Designing a minibinder against an archaeal archease

The target, the protein archease from Archaea: MERFRFFDHTADVGVEAYGSTLPQAFENAGAALFELITDTSKVRPALNREIEVEGEDLANLLYRWIESLVVIHDSERLVLSEFHVDLDEANLRLKALVAGEKFNPSVHEPRMVVKAMTYHLLNIEKEGQLYKLTFVVDI

The starting design, a helical minibinder of 77 residues: QSVEEFVAEWARERDGESSAERAERALRSFPPGMPDEEAARELLRRADLYERFGNRRNAEAFRRLAREQAERARRAQ

The site spans a target helix carrying R64, E67, V71, D74 and S75, neighbouring strands that include E52 and K115, and loops bearing F103, P110 and V113. The binder lays its third helix against the target helix and its first against the loops, with its second reaching toward target D74, K115 and D138. All structures and binding effects here, however plausible, are computed predictions and have not been measured.

1. S29Y is predicted to weaken binding. The serine, on binder helix 2, rests against target T118. Tyrosine keeps that contact and hydrogen bonds to target D138, but binder E13 loses its salt bridge to target K115. That loss may outweigh the new bond.

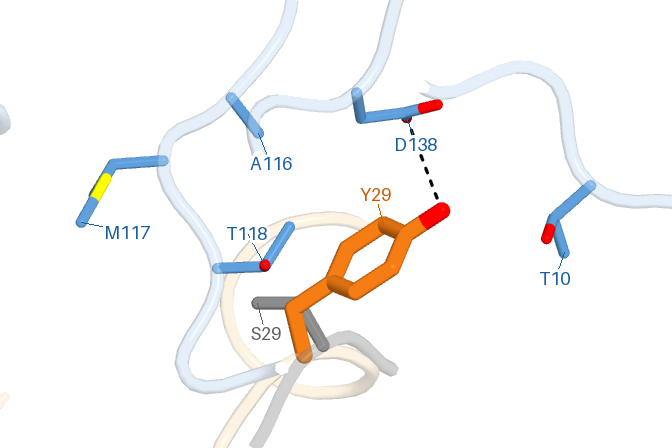
S29Y near target T118 and D138, with the old side chain in gray, the new one in orange and target residues in blue. The close-ups each come from a single predicted structure, whose polar contacts are dashed; a bond that most other predictions lack is treated as absent in the text.

2. With L49E and Y50F together, predicted binding is weaker. Both sit on helix 3, over target V71. Glutamate hydrogen bonds to target S68 but gives up leucine's packing on target E67, while phenylalanine lacks the hydroxyl that bonded to target D74. Binder N55 and N58 also lose their hydrogen bonds. Either a charge beside a hydrophobic contact or the missing hydroxyl could be responsible.

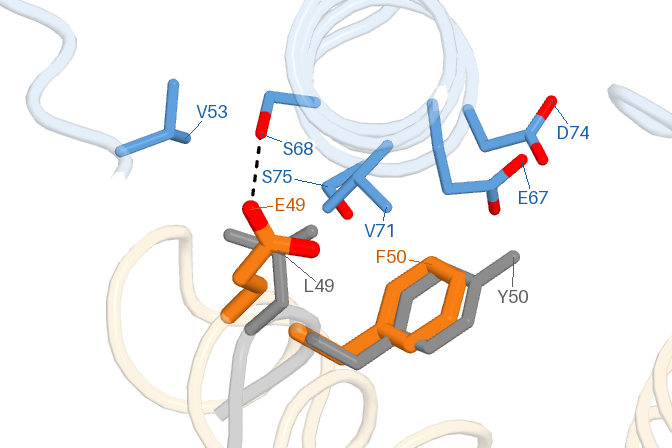
L49E and Y50F with target E67, S68, V71 and D74.

3. The pair D15N and R52V is inferior by the score. On helix 1, the neutral asparagine loses aspartate's salt bridge to target R77. On helix 3, valine cannot replace arginine's hydrogen bond to the backbone of target E52. Neither new residue makes a steady contact, and their costs cannot be separated.

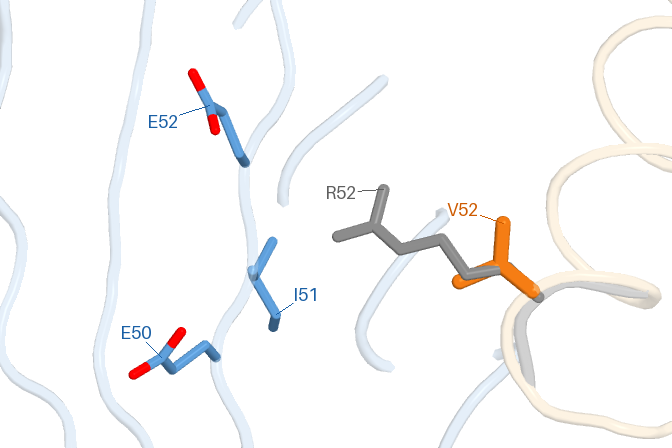
R52V beside target E50, I51 and E52.

4. R46L is predicted to be neutral. This helix 3 arginine forms a salt bridge with target E67 and a hydrogen bond with target Y63, whereas leucine only packs against E67. The polar contacts seem dispensable, perhaps because they barely repay the cost of displacing water. The starting design stays in place.

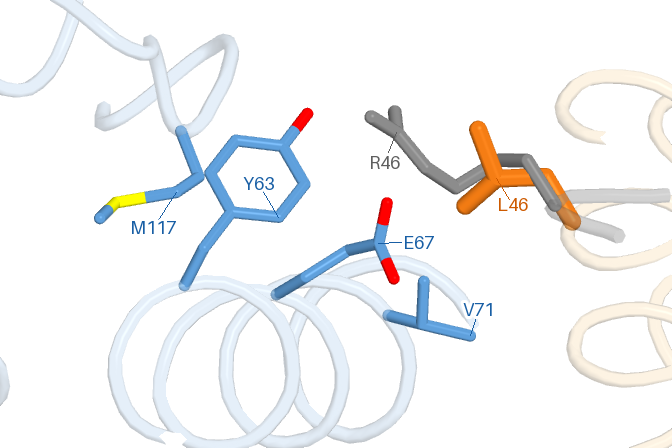
R46L with target Y63, E67 and V71.

5. S29D leaves predicted binding about the same. Aspartate still touches target T118, and putting its negative charge near target D138 brings no evident net penalty. Neither replacement at this position improves on serine, which is retained.

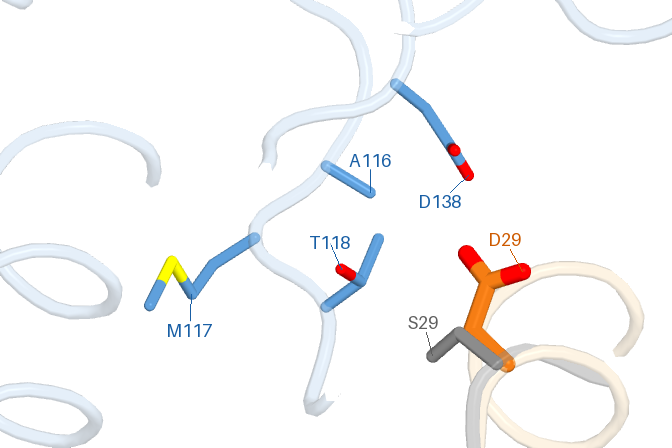
S29D near target T118 and D138.

6. R45Y is predicted to strengthen binding. The helix 3 arginine pairs with target E67 but also lies against target R64, a like charge. Tyrosine packs on R64 without that repulsion and reaches the adjacent target strand, touching V53 and hydrogen bonding to E54, including its backbone. Nearby, binder R41 gains a salt bridge to target E56, and binder E42 a hydrogen bond to target N60. A neutral ring with a polar tip appears to suit this spot, and the change is carried forward.

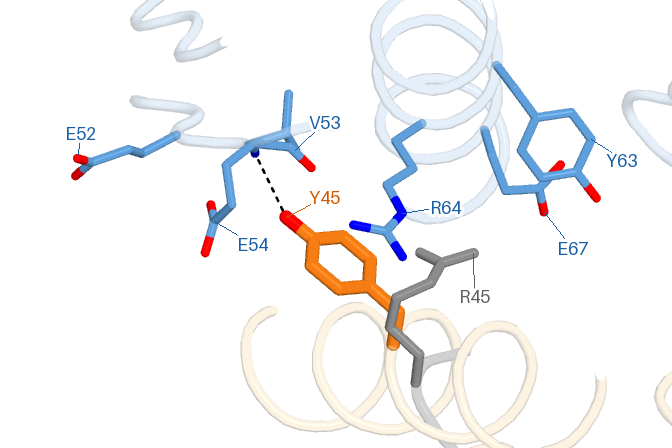
R45Y among target V53, E54, R64 and E67.

7. Combining D15Q and N58F is predicted to be deleterious relative to the best design so far, now carrying Y45. Glutamine loses the salt bridge to target R77. On helix 4, phenylalanine only grazes target D74, where asparagine made a hydrogen bond. Both designs that remove D15 fare worse, but each has a second change, so the aspartate's own worth remains uncertain.

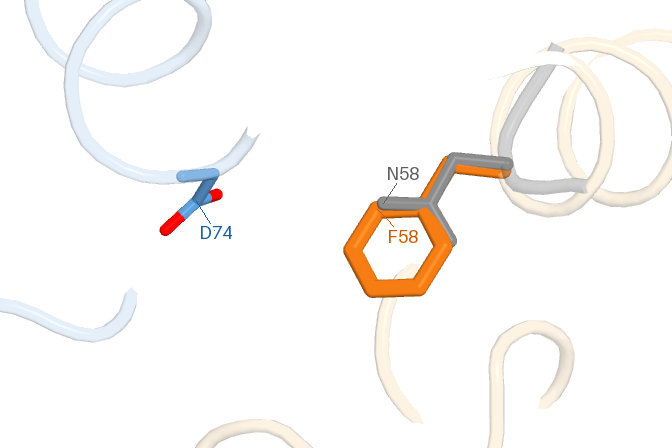
N58F beside target D74.

8. With Y45W and F53L, predicted binding is much weaker. Tryptophan lies on target R64 and E67, abandoning the tyrosine's hydrogen bonds to target E54. Further along helix 3, leucine keeps phenylalanine's contacts with target V71 and I72 and adds S75, yet binder Y50 and N55 lose their hydrogen bonds. This design alone cannot assign the loss to either change.

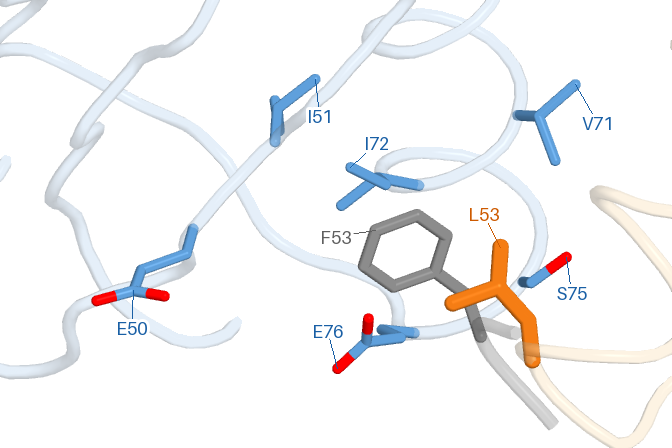
F53L with target V71, I72 and S75.

9. R14K is inferior by the score. The helix 1 arginine packs on target V113 and R77, despite sharing the latter's charge. Lysine leaves R77, forming a salt bridge with target D74 and a hydrogen bond to the backbone of target V114. These look favorable, but binder Y50 loses its bond to D74, so lysine may be competing with an existing partner.

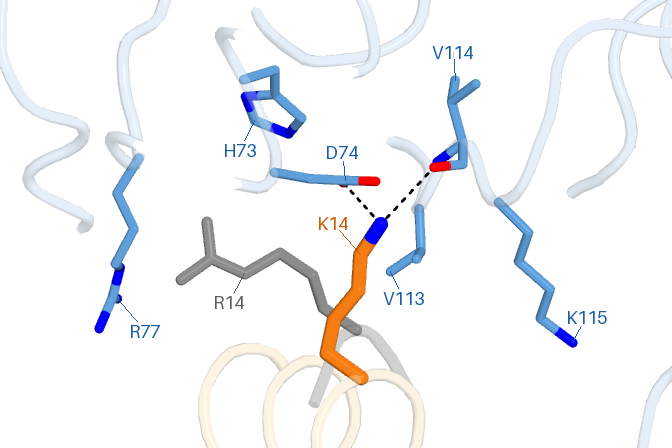
R14K among target D74, R77, V113 and V114.

10. E42V is predicted to weaken binding greatly. From helix 3, glutamate hydrogen bonds to target N60, packs on target Y63 and forms a salt bridge with target R64. The short, nonpolar valine only brushes target Y63 and Y119. The links from binder R41 to target E56 and from binder Y45 to target E54 also disappear, suggesting that glutamate steadies a whole polar network.

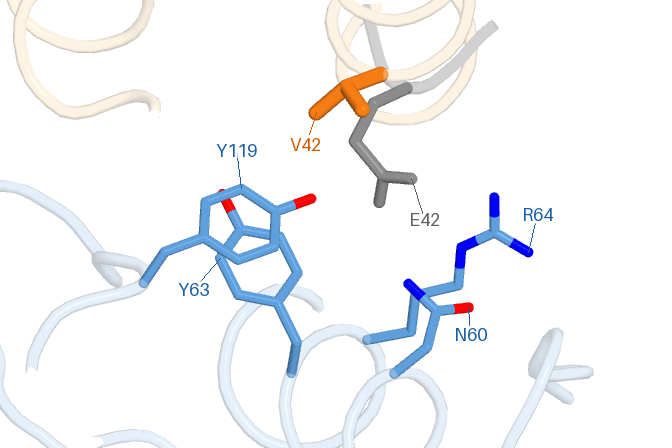
E42V with target N60, Y63, R64 and Y119.

11. E13K is about equal by the score. In the best design so far, this helix 1 glutamate makes only glancing contact with target V113 and K115, and lysine packs against both. Tolerance of a charge reversal suggests that the position contributes little electrostatically. Glutamate stays.

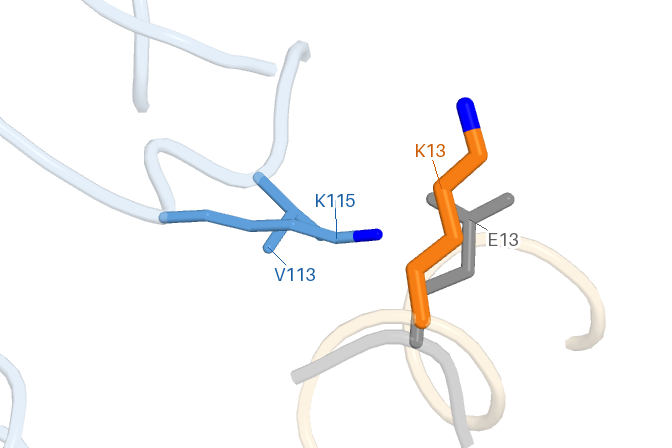
E13K beside target V113 and K115.

12. F53L, now on its own, is predicted to be strongly deleterious. Leucine again touches target V71, I72 and S75, but the hydrogen bonds from binder Y45 to target E54 and from binder Y50 to target D74 are lost. Its particular shape may alter how helix 3 sits. This change is enough to cause a large drop, so design 8 says little about tryptophan at position 45.

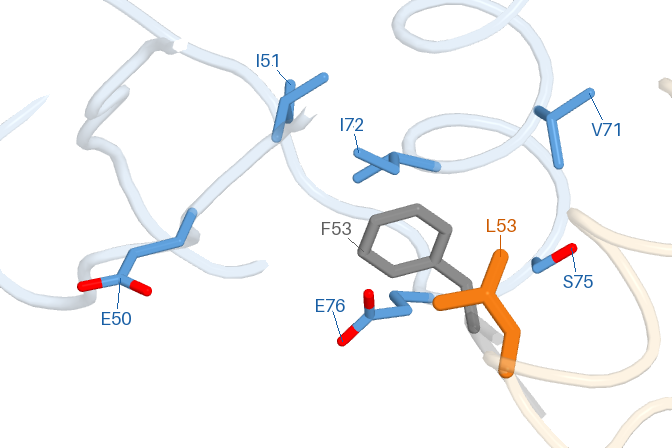
F53L against target V71, I72, S75 and E76.

13. N55L is far inferior by the score. Asparagine, in the loop after helix 3, packs against target S75 and hydrogen bonds to it. Leucine cannot make that bond and may also disturb the turn. The complex cannot be modelled with confidence, however, so the new contacts are unknown and both explanations are tentative.

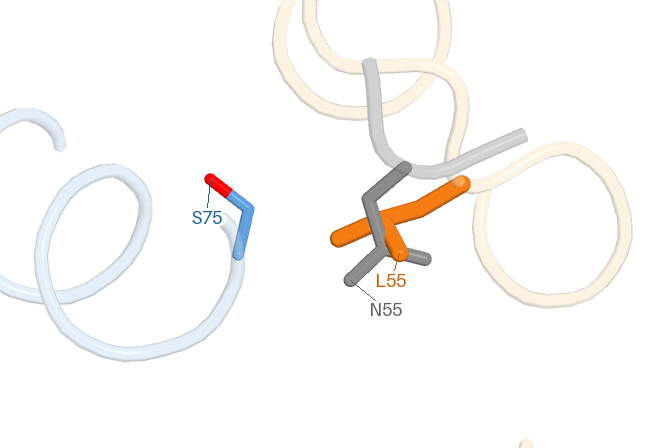
N55L near target S75.

14. W10F makes predicted binding much weaker. Tryptophan extends from helix 1 onto a hydrophobic patch formed by target F103, P110 and V113. Phenylalanine reaches only V113, and the hydrogen bond of binder N58 to target D74 is among the losses elsewhere. A single ring seems too small to cover the patch.

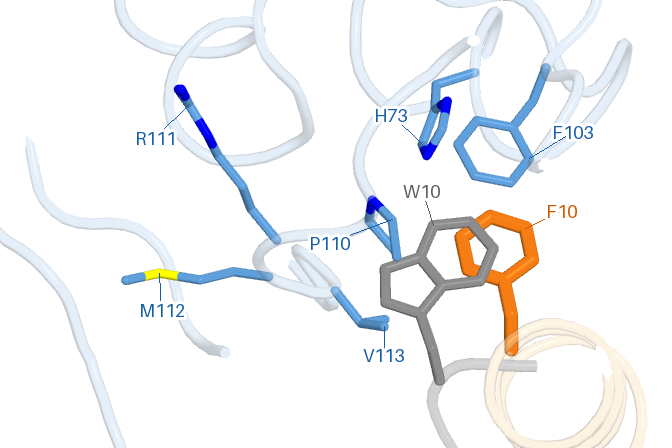
W10F with target F103, P110 and V113.

15. W10V is predicted to be highly deleterious. Valine keeps no steady contact with the patch that tryptophan covered, or with any other part of the target. Along with the phenylalanine result, this suggests that position 10 needs size and reach as well as hydrophobicity.

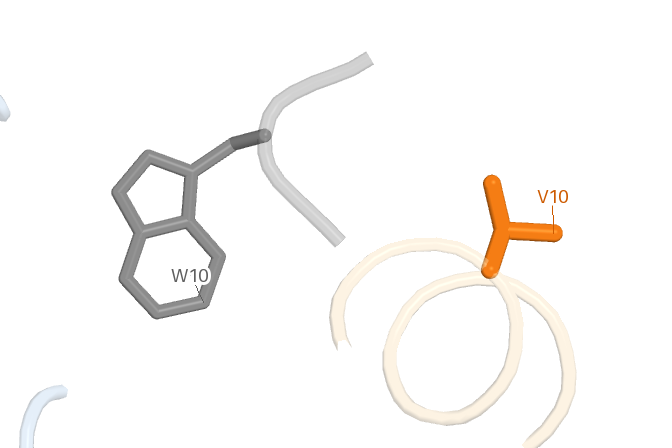
W10V, with the old binder laid onto the new pose and no target residue close enough to be drawn.

16. R14Y and F53V together are predicted to be beneficial. Tyrosine keeps the packing on target R77 and V113 without arginine's like charge, and adds contact with target H73, including a hydrogen bond to its backbone. The binder's new valine trades target I72 for S75 while staying on V71. Unlike leucine at this position, it comes with no loss of hydrogen bonds elsewhere. Neither change is tested alone, so valine may be helpful or merely tolerated, and both are carried forward.

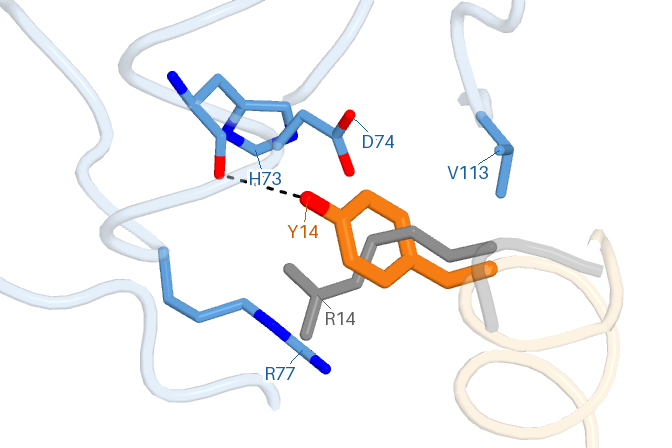
R14Y among target H73, D74, R77 and V113.

17. With R22K, predicted binding is stronger. On helix 2, lysine packs against target D74 and forms a salt bridge with it, just as arginine does. Elsewhere, binder Y14 gains contact with target F103 and binder V53 with target E76, while some other contacts lapse. These shifts do not clearly explain the gain. The change is kept.

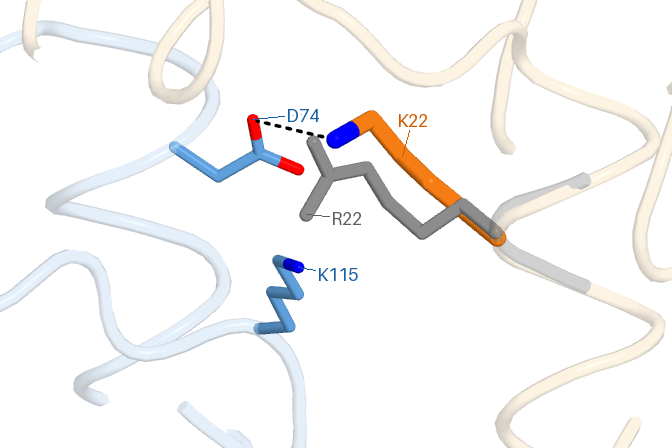
R22K with target D74 and K115.

The best design overall carries R14Y, R22K, R45Y and F53V. It is far superior to the start by the score, and its interface is predicted with confidence.

Its sequence: QSVEEFVAEWAREYDGESSAEKAERALRSFPPGMPDEEAARELLYRADLYERVGNRRNAEAFRRLAREQAERARRAQ

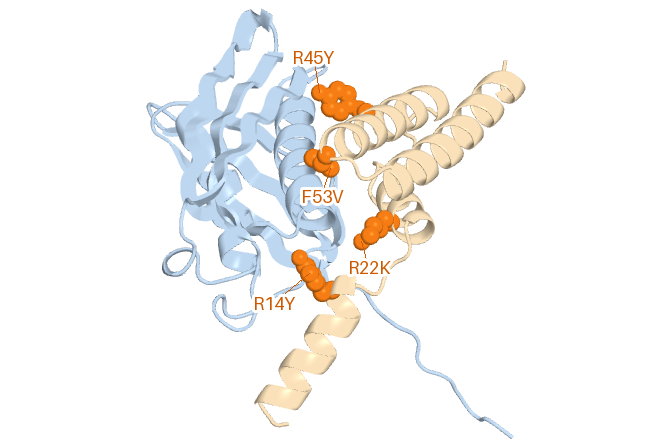
The whole final complex, with the target in pale blue, the binder in pale orange and the side chains that differ from the start as orange spheres.

The predictions favor a binder that holds both ends of the site. At one end, position 10 needs a large aromatic side chain, tryptophan among those tried, to cover target F103, P110 and V113. At the other, glutamate at 42 engages target N60 and R64, and tyrosine at 45 packs on R64 while bonding to target E54. Between them, the models prefer asparagine at 55 for target S75 and lysine at 22 for target D74. Tyrosine at 14 with valine at 53 is favored as a pair.

Binder D15, L49, Y50, R52 and N58 look worth keeping, though the evidence comes only from paired changes. Positions 13 and 46 appear more forgiving, and position 29 accepts aspartate but is worse with tyrosine. The predictions argue against smaller residues at 10, nonpolar replacements at 42 or 55, leucine at 53 and lysine at 14. They also favor neutral, hydrogen-bonding rings over arginine beside the target's own arginines, and suggest that a new contact is worth little if it costs the existing hydrogen bonds to target E54, D74 or S75.